The target is an SMI1/KNR4 family protein from Streptomycetaceae. Its site is built mostly from loops and helices, and mixes hydrophobic side chains, exposed backbone and charged residues.

Target sequence: MGSVVRQRSWDEGGERGPMETIDEAGWERMGPEQRVRSVVALLTDRRDAAAPRALGLGVREIMEIERDQPGPVGAAYRSFLSLTGSGFGRFLVSSDVFYPLMLGLREAAEDLLSERAVPFRFTDADRVILMHQGARFDFLRGPEPDPEVWSFDEAGGDFAGPVATGASFTEWLRAAAERELRGV

The starting design is a helical minibinder of 65 residues: MTEREERYEELIEVWMDWLPPEGQKQLEAILNNSSLSIKEKLLEGHKLVRKYERIDREEIRSGRR

Backbone model:
């Protein structure tokens, strides 16, 4: 019999408890939709009665989102929209991320860049997914199922353009969820 | 009422509580415009809120401390 027959006796939660984190080896093996589902599960599998409810979008709303900007809606972002695109309790509630408030975000981002005299221009591979209080936005770049996130913050240095975050969309989403679990 | 509609109403209440009196009047005009669907009202209201967020940020950045 193996040496790992017993876990800690006090660990009686289901597959995921409120304090459980995502296993890194498992994360690396997950496809983009699996990653999004695992992040959503991290937030919904709380033991308390106030666990947030994910409010998803249907095909027609997702088609409307697709038409709103030229940037592709890859597998990871599409899964996010389908599962939580209409809202997810207090998760990211202070940002413009959820339908219908994400409509028009590319125009809003362009206005901010112009207002700050930043010479950056979006390509047809770019999709703005978040605006925070009109001062910061994030966008996805590329056709990949799980593309890199880019970020602009008007406070981050005058006239410097958006920068690559080094995180894929699913990594960005996971980080946001882990911050939610740590903060109030 | 659906959970989505409840969320929209909550957003509008938050905006009304945050906006200055001039902005509140403008939001009320949007809400009272019978030509707009609830989604259109939310989007127009959001544009209004973003305008006031920008004004607020510019007042902070201009060194009014």
């Amino acid at each position: 019999m193996g040496s790992v027959v017993r876990q800690r006796s006090w660990d009686e939660g289901g597959e995921r408890g409120p304090m459980e984190t995502i296993d890194e080896a498992g994360w690396e093996r997950m496809g983009p939709e699996q990653r999004v589902r695992s992040v959503v599960a991290l937030l919904t599998d709380r033991r308390d009665a106030a666990a947030p409810r994910a409010l998803g979008l249907g095909v027609r709303e997702i088609m409307e989102i697709e038409r709103d900007q030229p940037g592709p809606v890859g597998a990871a972002y599409r899964s996010f929209l389908s599962l939580t695109g209409s809202g997810f309790g207090r998760f990211l509630v202070s940002s413009d991320v959820f339908y219908p408030l994400m409509l028009g975000l590319r125009e809003a981002a362009e206005d901010l860049l112009s207002e700050r005299a930043v010479p950056f221009r979006f390509t047809d591979a770019d999709r703005v997914i978040l605006m925070h209080q009109g001062a910061r936005f994030d966008f996805l770049r590329g056709p990949e199922p799980d593309p890199e996130v880019w970020s602009f913050d008007e406070a981050g240095g005058d006239f410097a353009g958006p920068v690559a975050t080094g995180a894929s969309f699913t990594e960005w989403l996971r980080a946001a969820a882990e911050r939610e679990l740590r903060g109030v | 009422m659906t959970e989505r509609e409840e969320r929209y109403e909550e957003l509008i209440e938050v905006w009304m509580d945050w906006l200055p009196p001039e902005g509140q009047k403008q939001l009320e005009a949007i809400l009272n415009n019978s030509s707009l669907s609830i989604k259109e009202k939310l989007l127009e209201g959001h544009k209004l809120v973003r305008k006031y967020e920008r004004i607020d940020r510019e007042e902070i950045r201009s060194g009014r401390r």

All structures and effects described here are computed rather than measured, each outcome resting on how a predicted interface is rated. Every trial alters the working design, meaning the best so far, and is compared with it.

What happens when R4Y in the binder's first helix is combined with L43A in its third?

Prediction: The modelled interface deteriorates. Tyr4 keeps the hydrogen bond to the target's Gly56 backbone and lies against Leu55 and Ser86, but gives up arginine's salt bridge to Glu61 and hydrogen bond to Ser86. Ala43 loses leucine's contact with target Pro100. Either substitution could be responsible, and neither is kept.

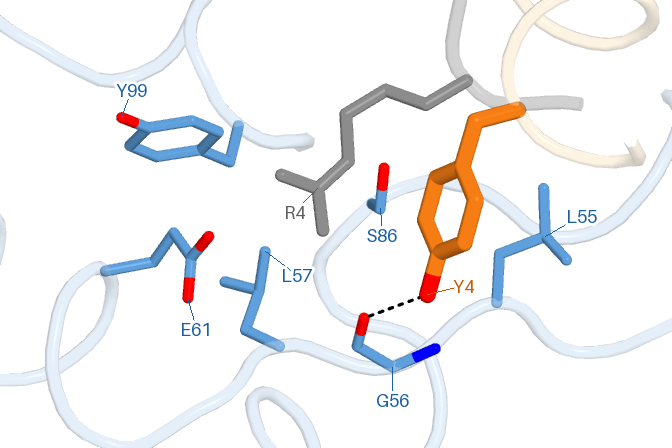
R4Y, with the old side chain gray, the new one orange, and target residues including Leu55, Glu61 and Ser86 blue. The close-ups each come from a single predicted structure, whose polar contacts are dashed; the discussion ignores those that don't recur across predictions.

Does I60R, near the end of the third helix, make a difference?

Prediction: Hardly any in silico. Neither isoleucine nor arginine holds a lasting contact with the target from here, which probably explains why such different side chains are interchangeable. Ile60 stays.

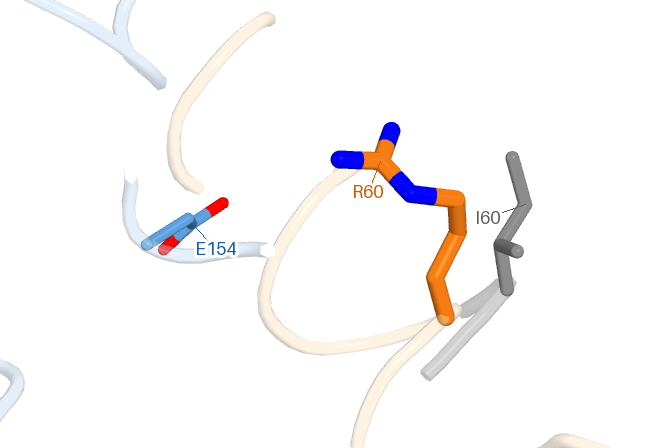
I60R, shown with target Glu154.

What does L43S do on its own?

Prediction: Predicted binding is weaker. Leu43 rests against target Pro100, whereas the small, polar serine does not, and binder Lys39 loses its contact with that proline too. Alanine left the same gap, suggesting that hydrophobic cover for the proline ring matters. Leu43 is retained.

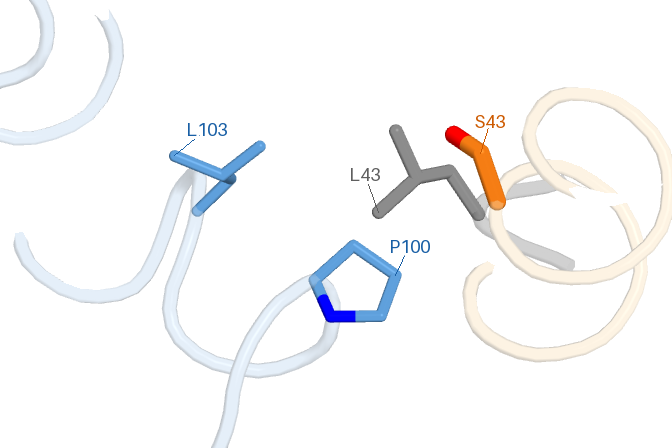
L43S, shown with target Pro100 and Leu103.

How does the binder fare with E3V in the first helix and R54E in the third?

Prediction: There is a large predicted loss. In the working design, Glu3 pairs with target Arg53 and touches Leu55, while Arg54 pairs with target Glu115. The variant cannot be placed reliably on the target, so its contacts are unknown. Valine cannot form a salt bridge, and Glu54 might repel Glu115, but the two effects cannot be separated. Both substitutions are dropped.

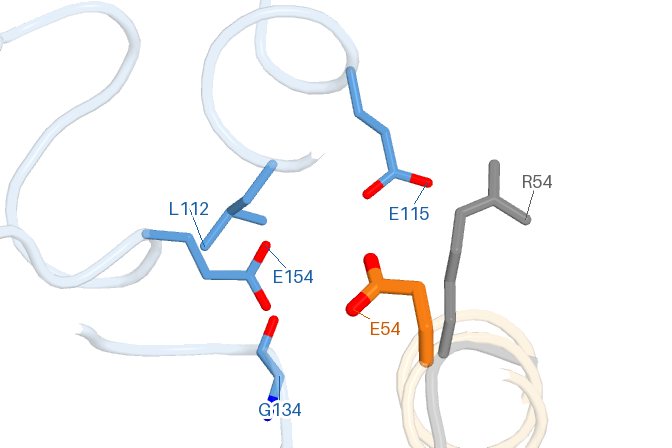
R54E, with the variant laid onto the earlier design's pose, beside target Leu112, Glu115, Gly134 and Glu154.

What comes of E10L, in the middle of the first helix?

Prediction: The modelled interface improves. Glu10 has no consistent partner, whereas Leu10 settles against Gly89 and Val93 in a target loop, and binder Val14 now reaches Val93 as well. Covering this nonpolar patch seems to outweigh losses elsewhere, including the salt bridge from binder Lys39 to target Glu64. E10L enters the working design.

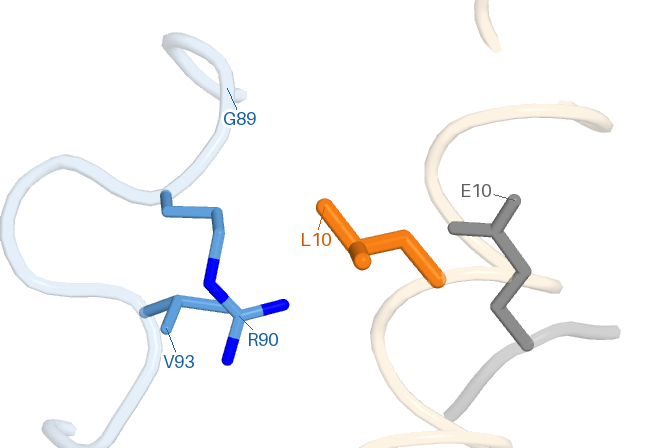
E10L, shown with target Gly89, Arg90 and Val93.

And L11K, one position along?

Prediction: This variant outperforms the working design in silico. Leu11 only grazes target Val93 and Leu101. Lysine lays its hydrocarbon stem against both, donates hydrogen bonds to the backbone of target Val93 and Ser95, and forms a salt bridge with Asp96. A long side chain with a polar tip appears to suit this mixed surface. L11K is carried forward.

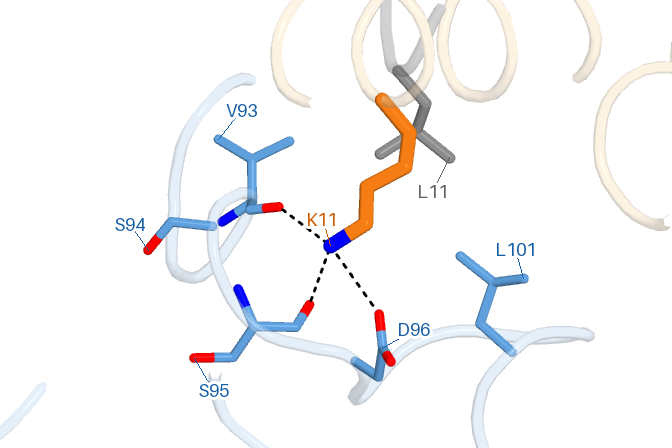
L11K, shown with target residues including Val93, Ser95, Asp96 and Leu101.

Does it matter if R61K exchanges one positive side chain for another late in the third helix?

Prediction: The substitution is predicted to be harmless. Arg61 forms salt bridges with target Glu115 and Glu154 while pressing against the similarly charged Arg116. Lysine loses the bridges and the packing but remains near Arg116. Salt bridges amid such mixed charges may be worth little overall. The working design keeps Arg61.

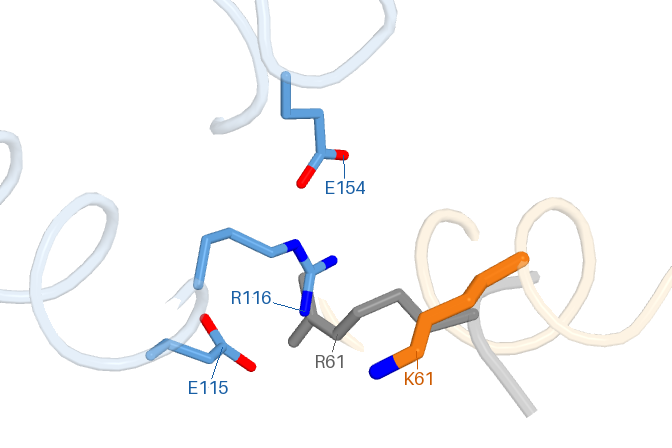
R61K, shown with target Glu115, Arg116 and Glu154.

What if Y8K replaces an aromatic ring in the first helix with a charged chain?

Prediction: Predicted binding is about the same. Tyr8 leans on target Pro100, and Lys8 finds no stable partner. The ring may contribute little, or new contacts made by binder Glu3, Arg4 and Arg7 may compensate. Tyr8 remains.

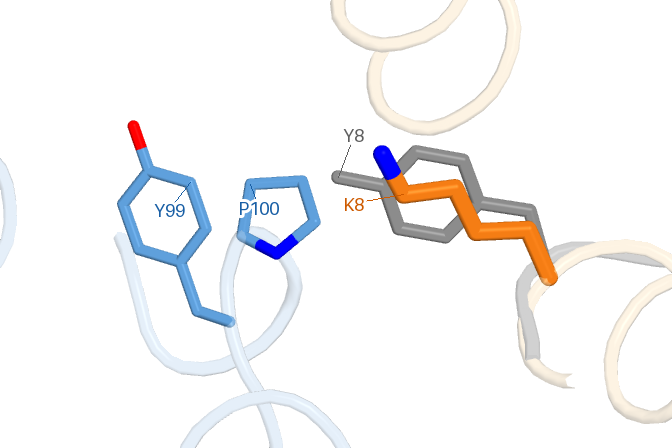
Y8K, shown with target Tyr99 and Pro100.

What is the effect of E53Q, which removes a charge from the third helix?

Prediction: The modelled interface holds level. Glu53 touches target Gln133 and hydrogen-bonds to the backbone of Gly134. The similarly sized glutamine keeps only the Gln133 contact, so neither the charge nor that bond seems essential. The substitution is not adopted.

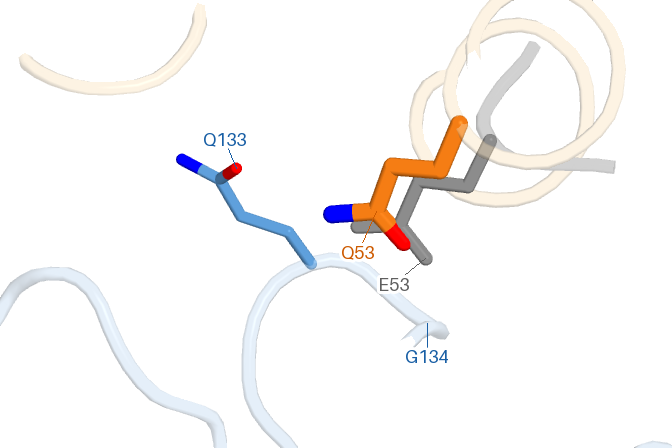
E53Q, shown with target Gln133 and Gly134.

How does the first helix respond to R4Q?

Prediction: There is no clear predicted gain or loss. Glutamine gives up the salt bridge to target Glu61, keeps a hydrogen bond to Ser86 and adds contact with Leu55. The bridge thus looks replaceable, hinting that its loss alone may not explain the earlier result for R4Y with L43A. Arg4 stays in place.

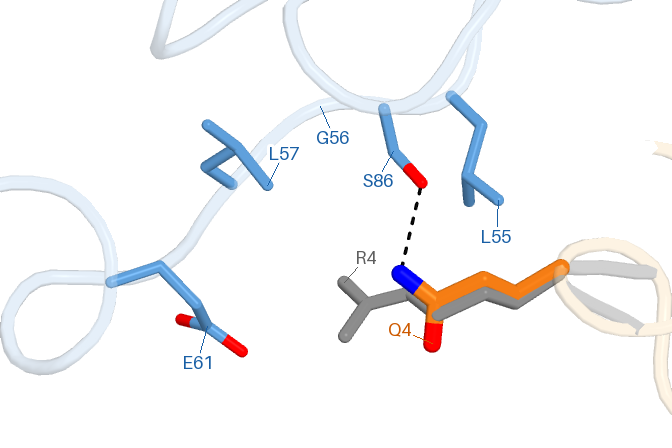
R4Q, shown with target residues including Leu55, Glu61 and Ser86.

What happens when K11H puts a polar ring at binder position 11?

Prediction: The two designs perform alike in silico. Histidine lacks lysine's salt bridge to target Asp96 and its hydrogen bond to Ser95, yet still fits against Val93 and Leu101 and bonds to the Val93 backbone. These shared contacts, more than the charge, may be what sets both apart from leucine. Lys11 is kept.

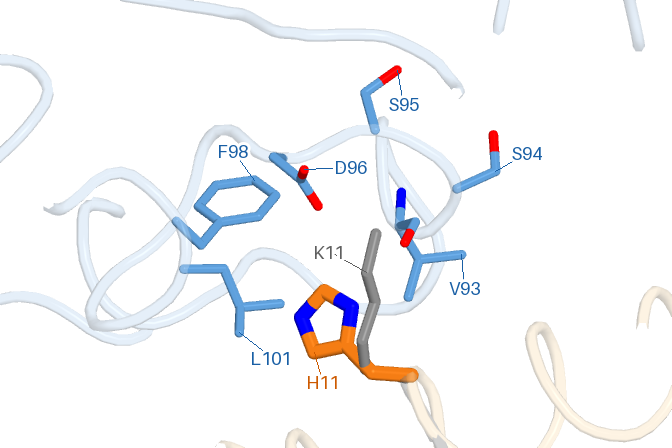
K11H, shown with target residues including Val93, Ser95, Asp96 and Leu101.

What about the same ring in the third helix, through R57H?

Prediction: Here it is predicted to be harmful. Arg57 stretches along target Leu112, Gly134, Ala135 and Glu154, bonds to the Gly134 backbone, and forms salt bridges with Glu115 and Glu154. The shorter, mostly neutral histidine still touches Gly134 and Ala135 and bonds to the backbone of target Gln133, but makes neither bridge. Reach and positive charge probably both count beside these glutamates, and Arg57 is retained.

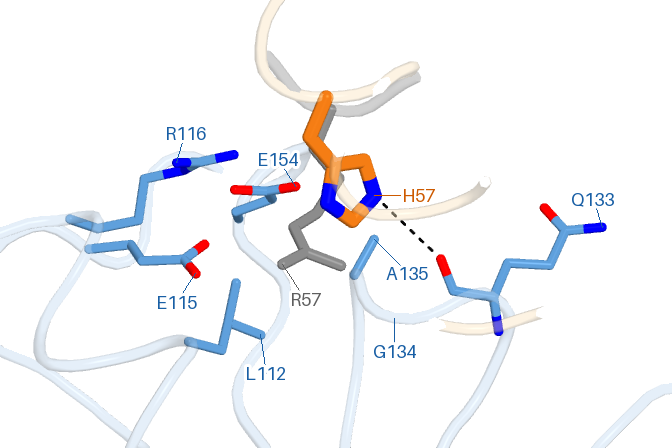
R57H, shown with target residues including Glu115, Gln133, Gly134, Ala135 and Glu154.

Does E3F, near the start of the first helix, change anything?

Prediction: Expected binding stays much as it was. Glu3 pairs with target Arg53 and touches Leu55, while phenylalanine engages neither, and binder Lys39 regains its bridge to target Glu64. This tolerance points toward R54E as the likelier cause of the earlier large loss, although valine at position 3 is never tested alone. Glu3 remains.

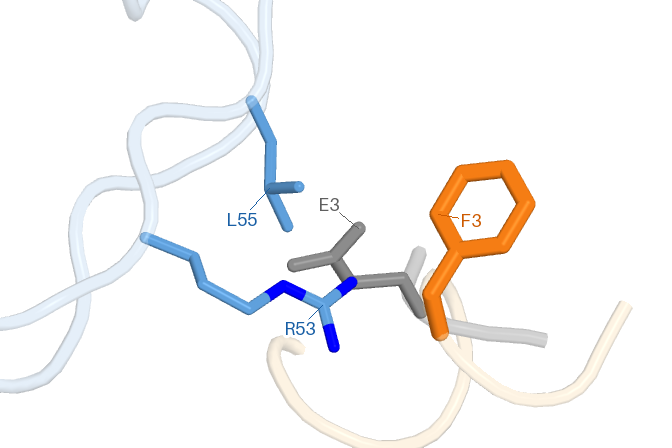
E3F, shown with target Arg53 and Leu55.

What follows from pairing R7Q in the first helix with K39L in the third?

Prediction: Predicted binding is stronger. Gln7 keeps arginine's contacts with target Leu55 and Gly87, adds one with Gly89, and hydrogen-bonds to the backbone of Gly89 in place of Arg53. Leu39 loses lysine's hydrogen bond to target Tyr99 and only brushes Pro100, with which binder Leu43 also loses contact. A closer fit of glutamine to the loop is plausible, but neither substitution is tested alone, and the contacts reveal no advantage for Leu39. Both join the working design.

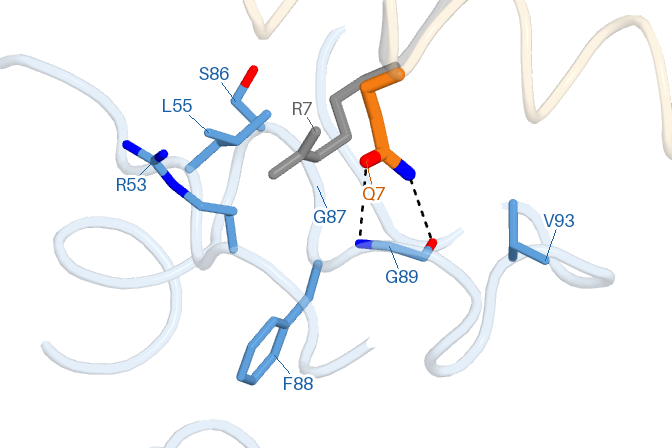
R7Q, shown with target residues including Arg53, Leu55, Gly87 and Gly89.

What results from W18Q in the first helix together with L42W in the third?

Prediction: The variant underperforms in silico by a wide margin. Binder position 18 only skims target Gln133 with either side chain. Trp42 keeps leucine's contacts with target Pro100 and Leu101 and adds Tyr99, so the contacts do not explain the loss. The larger ring may crowd the interface, or removing Trp18 may unsettle the binder's own fold. Neither substitution is kept.

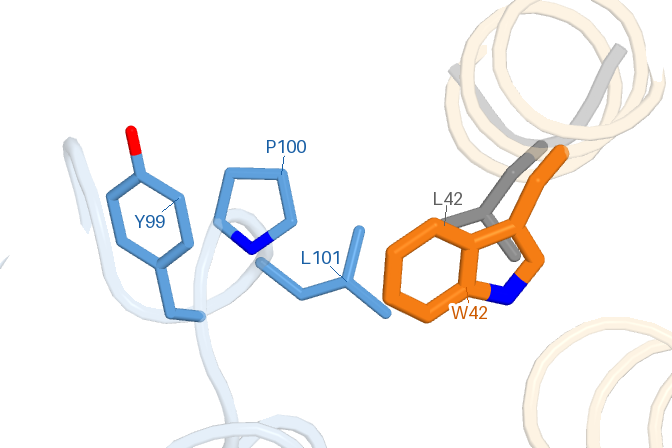
L42W, shown with target Tyr99, Pro100 and Leu101.

Which design comes out best overall?

It carries R7Q, E10L, L11K and K39L, far outperforms the starting design in silico, and has a confidently modelled interface.

Final sequence: MTEREEQYELKIEVWMDWLPPEGQKQLEAILNNSSLSILEKLLEGHKLVRKYERIDREEIRSGRR

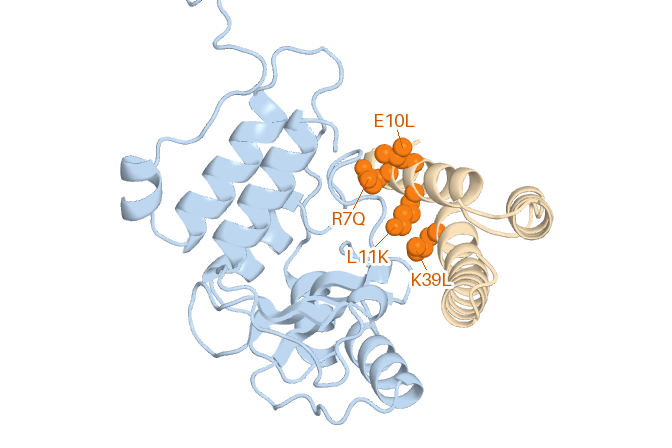
The whole final complex, with the target pale blue, the binder pale orange and side chains that differ from the start as orange spheres.

What does this target want from a binder?

Along the binder's first helix, the predictions favor a close fit to the target loop around Gly89 and Val93. That means a hydrophobic side chain such as leucine at position 10, and one at position 11 that both packs and donates a hydrogen bond to the backbone, as lysine and histidine do. Gln7 is favored in combination with Leu39. In the middle of the interface, binder Trp15, Leu42 and His46 cover target Leu101, although none is tested alone.

Along the third helix, the predictions favor leucine over serine at position 43, at least alongside Lys39, and a long, positive arginine at position 57 facing the target's glutamates. Binder positions 3, 4, 8, 53, 60 and 61 each tolerate the single substitution tried, so a modelled salt bridge is not always a necessary one. The predictions argue against shrinking Leu43 or shortening Arg57, and most strongly against R54E paired with E3V and L42W paired with W18Q.